# Side-chain chemistry at a loop-rich site on a DUF4232 protein

The site on this DUF4232 domain-containing protein from Microbacteriaceae posed a mixed chemical problem. Glycines, prolines and aromatic rings lay among charged and polar side chains, mostly on loops, so a binder had to cover nonpolar surface without stranding groups that needed a partner.

Target sequence: MTVPASPSPSPSSSPVSSPAPTTAKTAAPVAECATAELTGSLGQGAGAAGTDTVPIILANRGSVSCTLQGWPGVSAVGGGDGAQIGPAATLDRSTPHATVTLAPGGSAQATVTSRASNAPNCDPKPSDGFRVYPPGQKASLFVTNKNSAATACSGTQDLSVGALH

Starting design, a 79-residue minibinder: GYYKFTLPLPAKNDDGKYETYNVEIDVLEGDVYANIYTKKQEFVYGTSKRKEALKIFKKADKKKYKEFVKKFNLEEVED

The predicted pose of the binder on its target:
């Protein structure tokens, strides 16, 4: 005994709620994520062909949706006092850079790429992690590198960062 | 298209003293981005908002900003 599958759901109509005084969902702008509303962590790193990558993950710890679009400012830091190691990451413009909306608990990531293993003038220093500025923000957050043997180049431009996605 | 400009920007730091920053303006498929660094290549601020990025561009180099706007037929930003 076989019952035919139910028909597909009806085409949904999205009501425009502008006339309703109690609802303005489609008209309200979503603000950029403020640094204070974000937490940062590192995702799973990878290495290949003289490059190492690691995602920086920014998660919305607030109770309201917010947006991220573009590139975070990223610098390696060390010395236990947040001192910058080498130049700030350059931008990797090869990835999509559309706006990402983070619901509470949602996240986005930006990939940091290092070519330190192929950098003859690297002058490596121990790194504690990254100082990260979300797009449009003047305050930063610190993202700890759990790898205690991590290094960053102090002598040359080494890092690049992709757009948040 | 893709275009990149690197421009000096004199501005007050947190101590109220003027210093010159390096501003990078990137134009990617009609989007405009601005990123500001110190002379030591420390990151200061970045924005992906077109109007804000163009205001930074104009503040850094008004002549080059006007040439850019004319070359790419863009709407000028207000001061």
């Amino acid at each position: 005994m076989t019952v035919p599958a139910s028909p597909s759901p009806s085409p949904s109509s999205s009501p425009v709620s502008s006339p309703a005084p109690t609802t303005a969902k489609t008209a309200a702008p979503v603000a950029e994520c403020a640094t204070a509303e974000l937490t940062g962590s590192l995702g799973q790193g990878a290495g290949a062909a003289g490059t190492d990558t690691v995602p920086i993950i920014l998660a919305n710890r607030g109770s309201v949706s917010c947006t991220l679009q573009g590139w975070p400012g990223v610098s390696a830091v060390g010395g236990g006092d947040g001192a910058q190691i080498g130049p700030a990451a350059t931008l990797d413009r090869s990835t999509p850079h559309a706006t990402v909306t983070l619901a509470p608990g949602g996240s986005a990531q930006a990939t940091v790429t290092s070519r330190a293993s192929n950098a003859p003038n690297c002058d490596p220093k121990p790194s504690d992690g990254f100082r990260v500025y979300p797009p449009g923000q003047k305050a930063s957050l610190f993202v700890t590198n759990k790898n205690s043997a991590a290094t960053a180049c102090s002598g040359t431009q080494d890092l690049s960062v992709g757009a948040l996605h | 298209g893709y275009y990149k400009f690197t421009l000096p920007l004199p501005a007050k730091n947190d101590d109220g003293k003027y210093e010159t920053y390096n501003v990078e303006i990137d134009v990617l498929e009609g989007d405009v981005y601005a990123n500001i660094y110190t002379k030591k290549q420390e990151f200061v601020y970045g924005t992906s908002k077109r109007k804000e990025a163009l205001k930074i561009f104009k503040k850094a180099d008004k002549k080059k900003y006007k040439e850019f706007v004319k070359k790419f037929n863009l709407e000028e930003v207000e001061d």

All structures and outcomes here were predicted by computer, and none was tested experimentally. Each variant was built on and compared with the parent sequence, the best design up to that point. Changed residues always belong to the binder.

## K4->R, E42->K and F43->Y

With K4->R, E42->K and F43->Y, this was probably a much worse binder. In the parent, K4 sat near the like-charged target R93, E42 lay against target Q84, and F43 covered target G73 and Y133. The variant could not be placed reliably, leaving the cause unresolved.

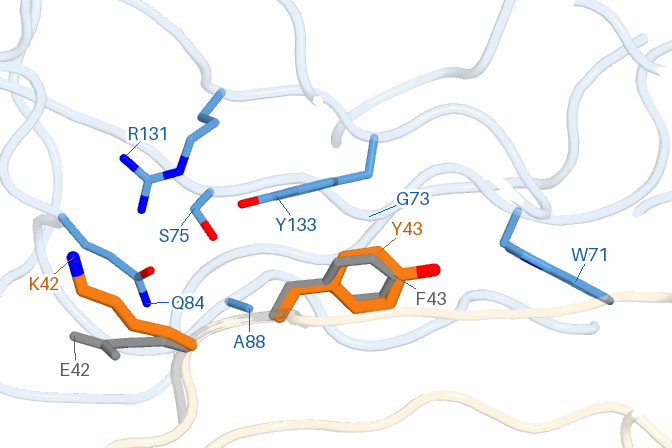
F43->Y and E42->K overlaid on the parent's pose near target G73, Q84 and Y133, with old side chains gray, new ones orange and target residues blue. Here and below, any dashes link polar atoms that lie close in one sampled model; the text follows the consensus of the predictions, so the two can differ.

## E29->S, N35->Q and F43->I

If E29->S, N35->Q and F43->I went ahead, the parent was predicted to remain by far the better binder. E29 had no lasting target contact, and N35 only grazed target L91. No dependable complex emerged; branched isoleucine may have been a poor substitute for the flat ring over target G73.

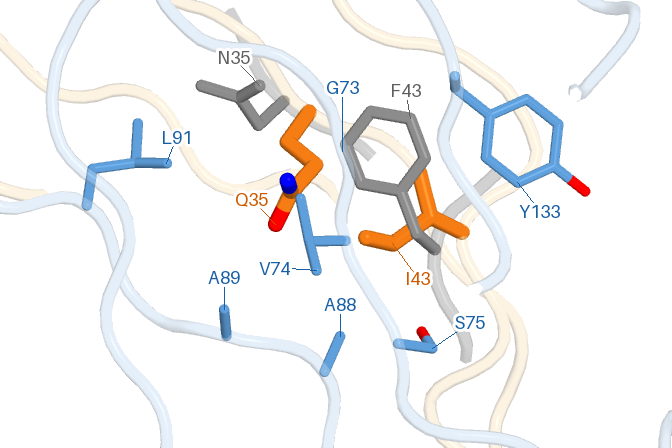
F43->I and N35->Q near target G73, L91 and Y133.

## L28->F

For the L28->F variant, we expected weaker binding than the parent's. L28, on the second strand, had rested against target W71 and R93. With phenylalanine the binder's placement became uncertain, suggesting that the spot did not suit a larger, rigid ring.

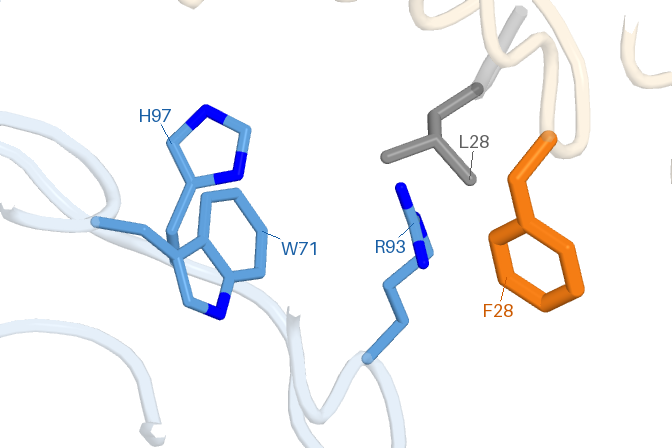
L28->F near target W71, R93 and H97.

## S48->A

As long as S48->A was included, the binder was predicted to outbind the parent. The loop serine had hydrogen-bonded to target Q69, including its backbone. Alanine lost those bonds but touched both Q69 and target W71, while binder Y33 gained contact with target R93. A methyl group may have suited the tryptophan's edge better than a hydroxyl, which is costly to strip of water. The change was carried forward.

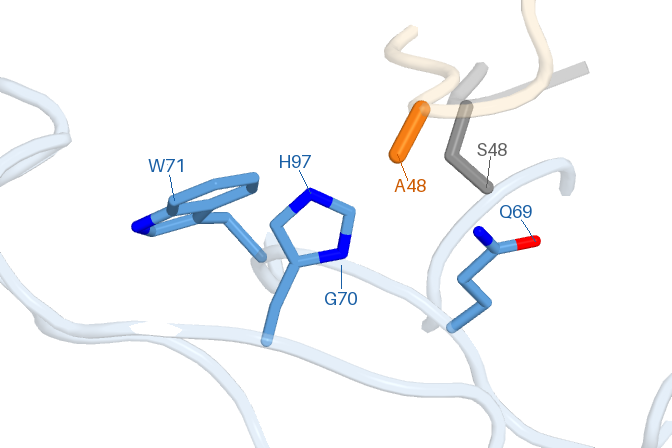
S48->A near target Q69, G70 and W71.

## L28->Y and F43->M

In the variant with L28->Y and F43->M, modelled recognition of the target was far poorer than in the parent. L28, now only brushing target R93, became a bulky ring, while the ring over target G73 and Y133 became a flexible chain. Either could explain the lack of a trustworthy pose.

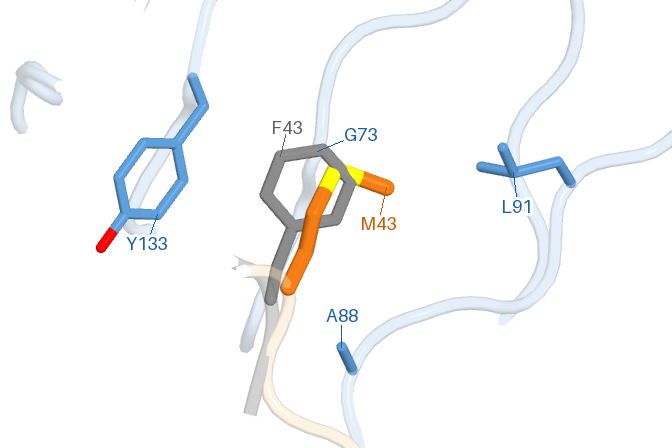
F43->M overlaid on the parent's pose near target G73 and Y133.

## D26->E, V44->Q and G46->N

For the binder carrying D26->E, V44->Q and G46->N, predicted association was strongly favored over the parent's. The longer E26 kept the salt bridge to target R93 and also lay against that side chain. On the fourth strand, N46 retained glycine's backbone hydrogen bond with target G136, added a bond to the backbone of target W71, and contacted target L91. Position 44 stayed peripheral.

Elsewhere, binder N35 gained a hydrogen bond to target R93. Binder Y33 stopped resting on target H97, A48 left target Q69, and Q41 lost its backbone bond with target A88. Better partnering of R93 and the exposed backbone plausibly outweighed these losses, although no change was isolated. All three entered the parent sequence.

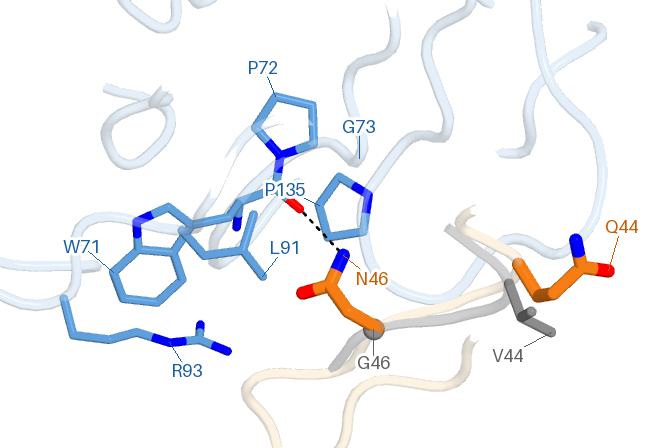
G46->N and V44->Q with target W71, L91, R93 and P135.

## N35->A and K49->F

Combining N35->A and K49->F probably made a much worse binder. Alanine could not supply N35's hydrogen bond to target R93, nor phenylalanine K49's salt bridge to target E32. With no credible complex to inspect, the two losses could not be weighed separately.

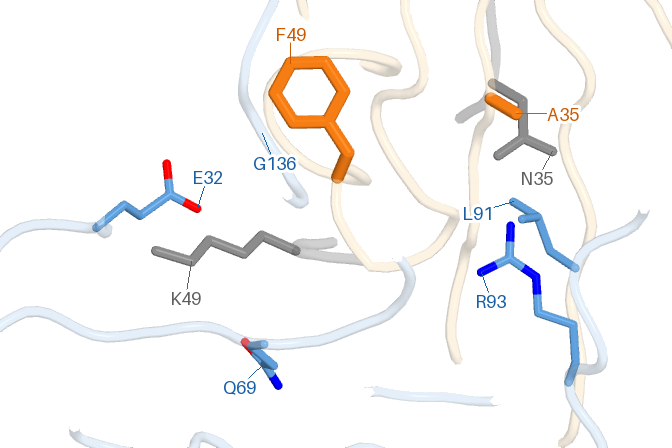
K49->F and N35->A overlaid on the parent's pose near target E32, Q69 and R93.

## N35->D and F43->Y

If N35->D and F43->Y were adopted, the parent was expected to stay far ahead. Aspartate might have paired with target R93, though it added a second acid alongside binder E26. Tyrosine brought a hydroxyl to the contact with target G73 and Y133. The pose was too uncertain to test either idea.

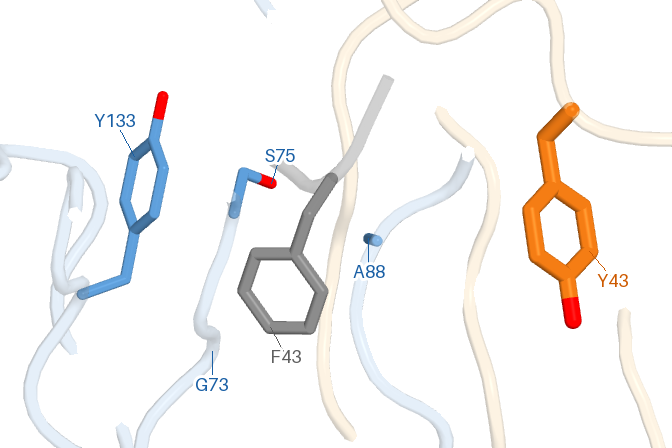
F43->Y overlaid on the parent's pose near target G73, S75 and Y133.

## Y33->Q, N46->H and A48->S

For the variant with Y33->Q, N46->H and A48->S, we expected much weaker binding than the parent's. All three original residues had contacted target W71, and Y33 had also leaned on target R93 and hydrogen-bonded to target H97. No reliable arrangement was found, perhaps because W71's surroundings were disrupted. Only the return to serine had separate evidence against it.

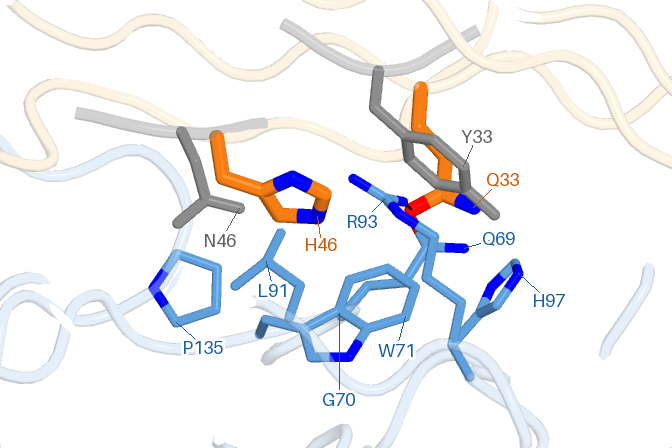
N46->H and Y33->Q near target W71, L91, R93 and H97.

## Q44->L, Y45->F and K49->R

With Q44->L, Y45->F and K49->R included, the binder was predicted to underperform the parent. L44 remained marginal, and F45 lay along target G136, Q137 and K138 as tyrosine had. R49 kept the salt bridge to target E32 and added a hydrogen bond to target T67. These contacts did not explain the decline.

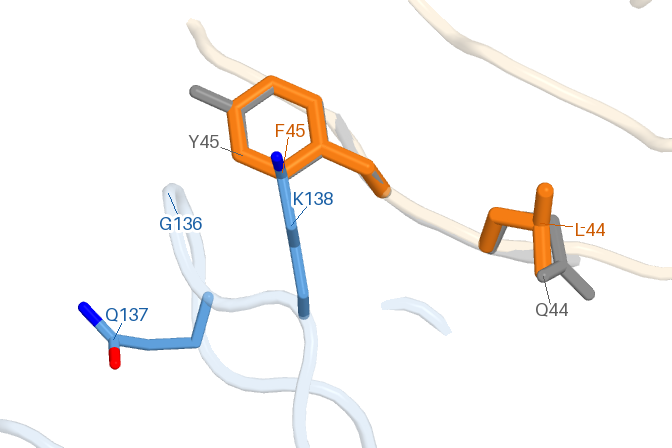
Y45->F and Q44->L beside target G136, Q137 and K138.

## D31->Y and Y45->G

In the variant with D31->Y and Y45->G, predicted recognition fell far below the parent's. D31 had hydrogen-bonded to target H97. Glycine removed the ring lying along target G136 to K138 and may have loosened the fourth strand. The model offered no convincing placement.

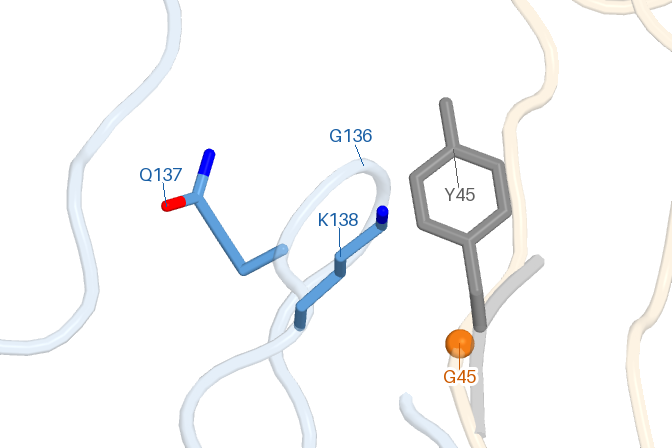
Y45->G beside target G136, Q137 and K138.

## T38->N and K49->L

For the binder carrying T38->N and K49->L, computed association was favored over the parent's. Neither residue at loop position 38 held a target contact. L49 gave up the salt bridge with target E32 and settled against target Q69. Exposed salt bridges often contribute little, so nonpolar contact may have been the better trade, though an indirect effect of N38 remained possible. Both changes were carried forward.

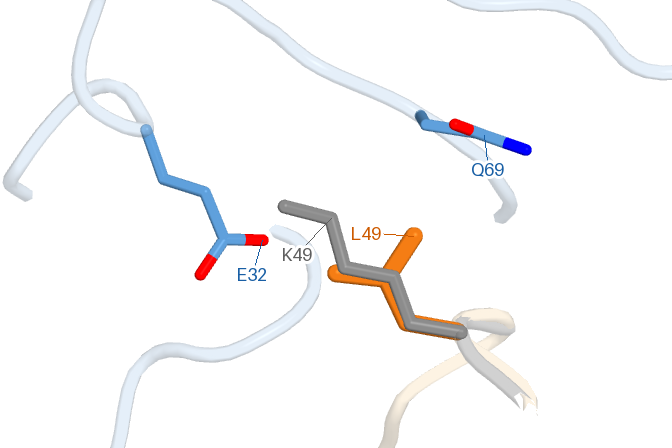
K49->L near target E32 and Q69.

## D31->Y, F43->Y and Y45->M

The combination of D31->Y, F43->Y and Y45->M was probably a much worse binder. Y31 made fuller contact with target H97 than aspartate had, but the pose shifted. Y43 touched target Y133 and K138, losing F43's contact with target G73 and its backbone hydrogen bond to Y133. M45 no longer reached K138. Binder Q44 moved onto G73 and Q41 bonded to target Q84, apparently without making up for the displaced ring.

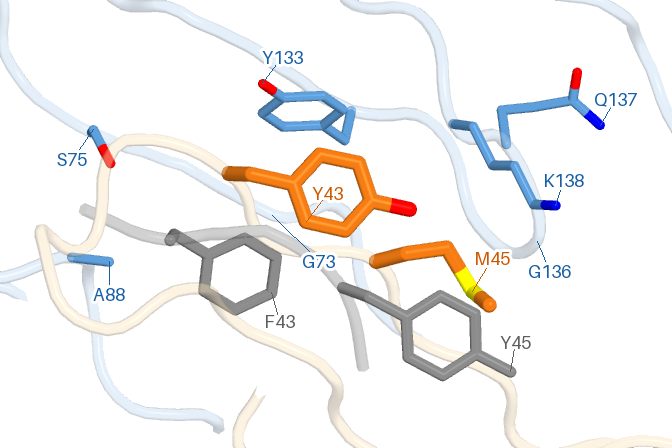
F43->Y and Y45->M near target G73, Y133 and G136 to K138.

## E26->I, L28->F and Q44->M

If E26->I, L28->F and Q44->M went ahead, the parent was predicted to be much the stronger binder. Isoleucine removed the acid paired with target R93, phenylalanine repeated an unfavorable change nearby, and position 44 had been peripheral. An unpartnered arginine was one possible reason the binder found no clear seat.

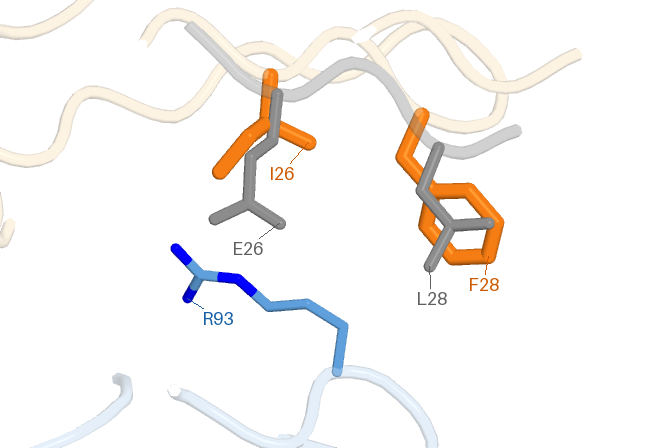
L28->F and E26->I overlaid on the parent's pose near target R93.

## Q41->S and E42->Y

For the variant with Q41->S and E42->Y, we expected far weaker binding than the parent's. Both loop positions kept their contact with target Q84, faint in the case of 41. Yet the binder shifted, F43 lost its backbone bond to target Y133, and L49 left target Q69. This loop may have helped position the rest of the interface.

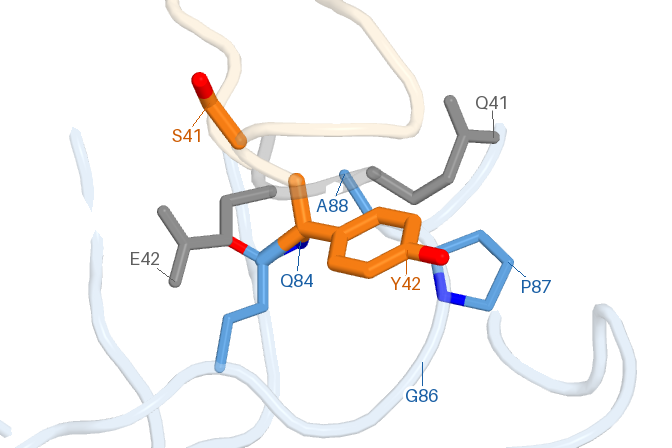
E42->Y and Q41->S near target Q84, P87 and A88.

## L28->Q, Q44->I and Y45->E

With L28->Q, Q44->I and Y45->E included, the binder was expected to trail the parent badly. L28 and Q44 had only skimmed the target. Glutamate might have attracted target K138, but it lacked tyrosine's broad face for that loop. No well-defined complex resulted.

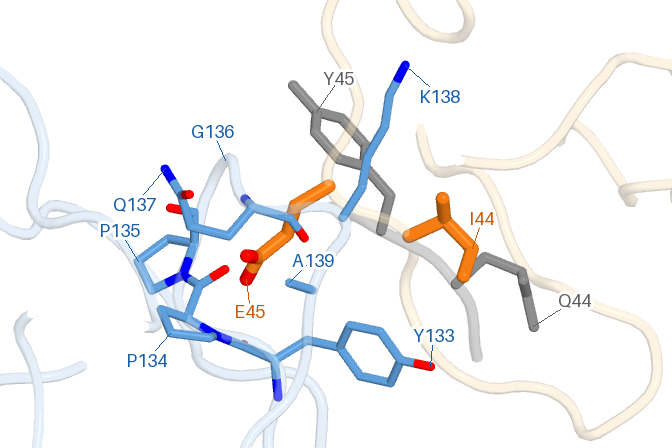
Y45->E and Q44->I overlaid on the parent's pose near target Y133 and G136 to K138.

## E26->A, Y37->F and Y45->F

In the variant with E26->A, Y37->F and Y45->F, modelled recognition was much poorer than in the parent, and the binding mode was unresolved. Y37 had only grazed target A88, and F45 had earlier preserved tyrosine's contacts. That made the lost salt bridge to target R93 the leading suspect, though the missing hydroxyls could also have mattered.

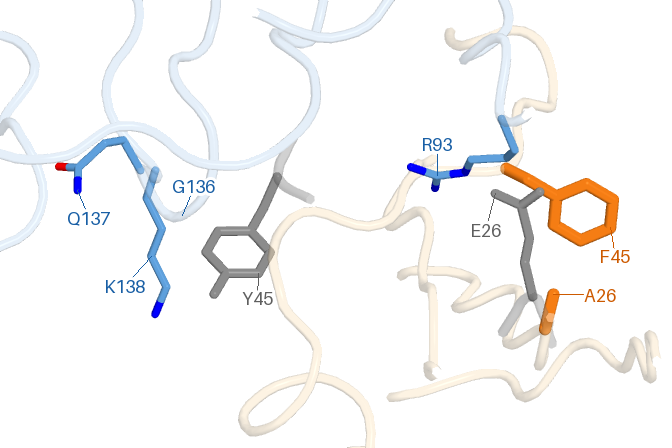
Y45->F and E26->A overlaid on the parent's pose near target R93 and G136 to K138.

## L28->I and D31->N

For the binder carrying L28->I and D31->N, predicted association was strongly disfavored relative to the parent's. L28 and D31 had made only light contact with target R93 and H97, respectively. Those contacts did not explain why such conservative changes left the pose in doubt.

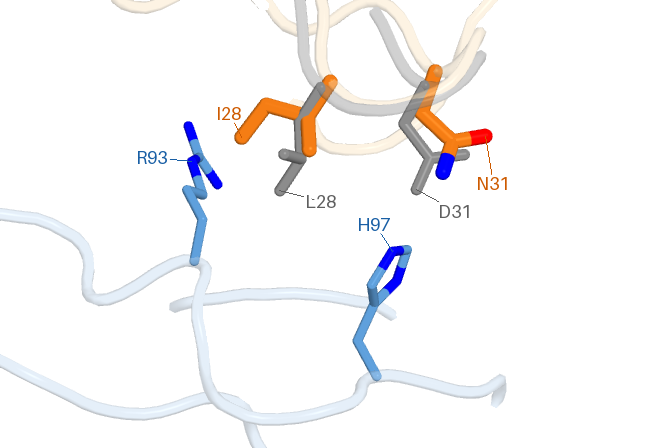
L28->I and D31->N overlaid on the parent's pose near target R93 and H97.

## The final design and what the target wanted

The best design carried D26->E, T38->N, V44->Q, G46->N, S48->A and K49->L. It had a confidently modelled interface and was predicted to bind far better than the starting design.

Final sequence: GYYKFTLPLPAKNDDGKYETYNVEIEVLEGDVYANIYNKKQEFQYNTALRKEALKIFKKADKKKYKEFVKKFNLEEVED

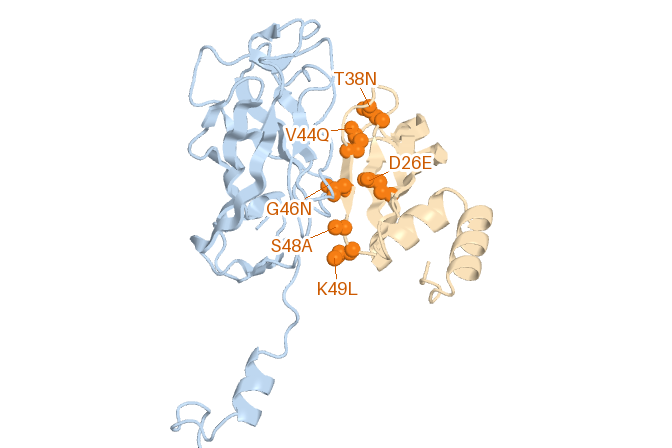
The final complex, with the target pale blue, the binder pale orange and side chains that differ from the start as orange spheres.

The predictions favored surrounding target R93 with an acid at binder position 26, an amide at 35 and a tyrosine at 33, which also contacted target W71 and H97. They favored an asparagine at 46 to bond with the backbone of target W71, and nonpolar A48 and L49 against target W71 and Q69. Binder F43 covered target G73 and Y133, Y45 lay along target G136 to K138, and E42 rested on target Q84.

Every variant that replaced binder F43 or Y45, altered N35, stripped the acid from 26 or remodelled positions 41 and 42 was predicted to bind worse, although always with several changes at once. The clearest evidence came from single changes: the predictions favored avoiding phenylalanine at 28, where no tested replacement for leucine appeared in an improved design, and choosing alanine over serine at 48, even at the cost of hydrogen bonds.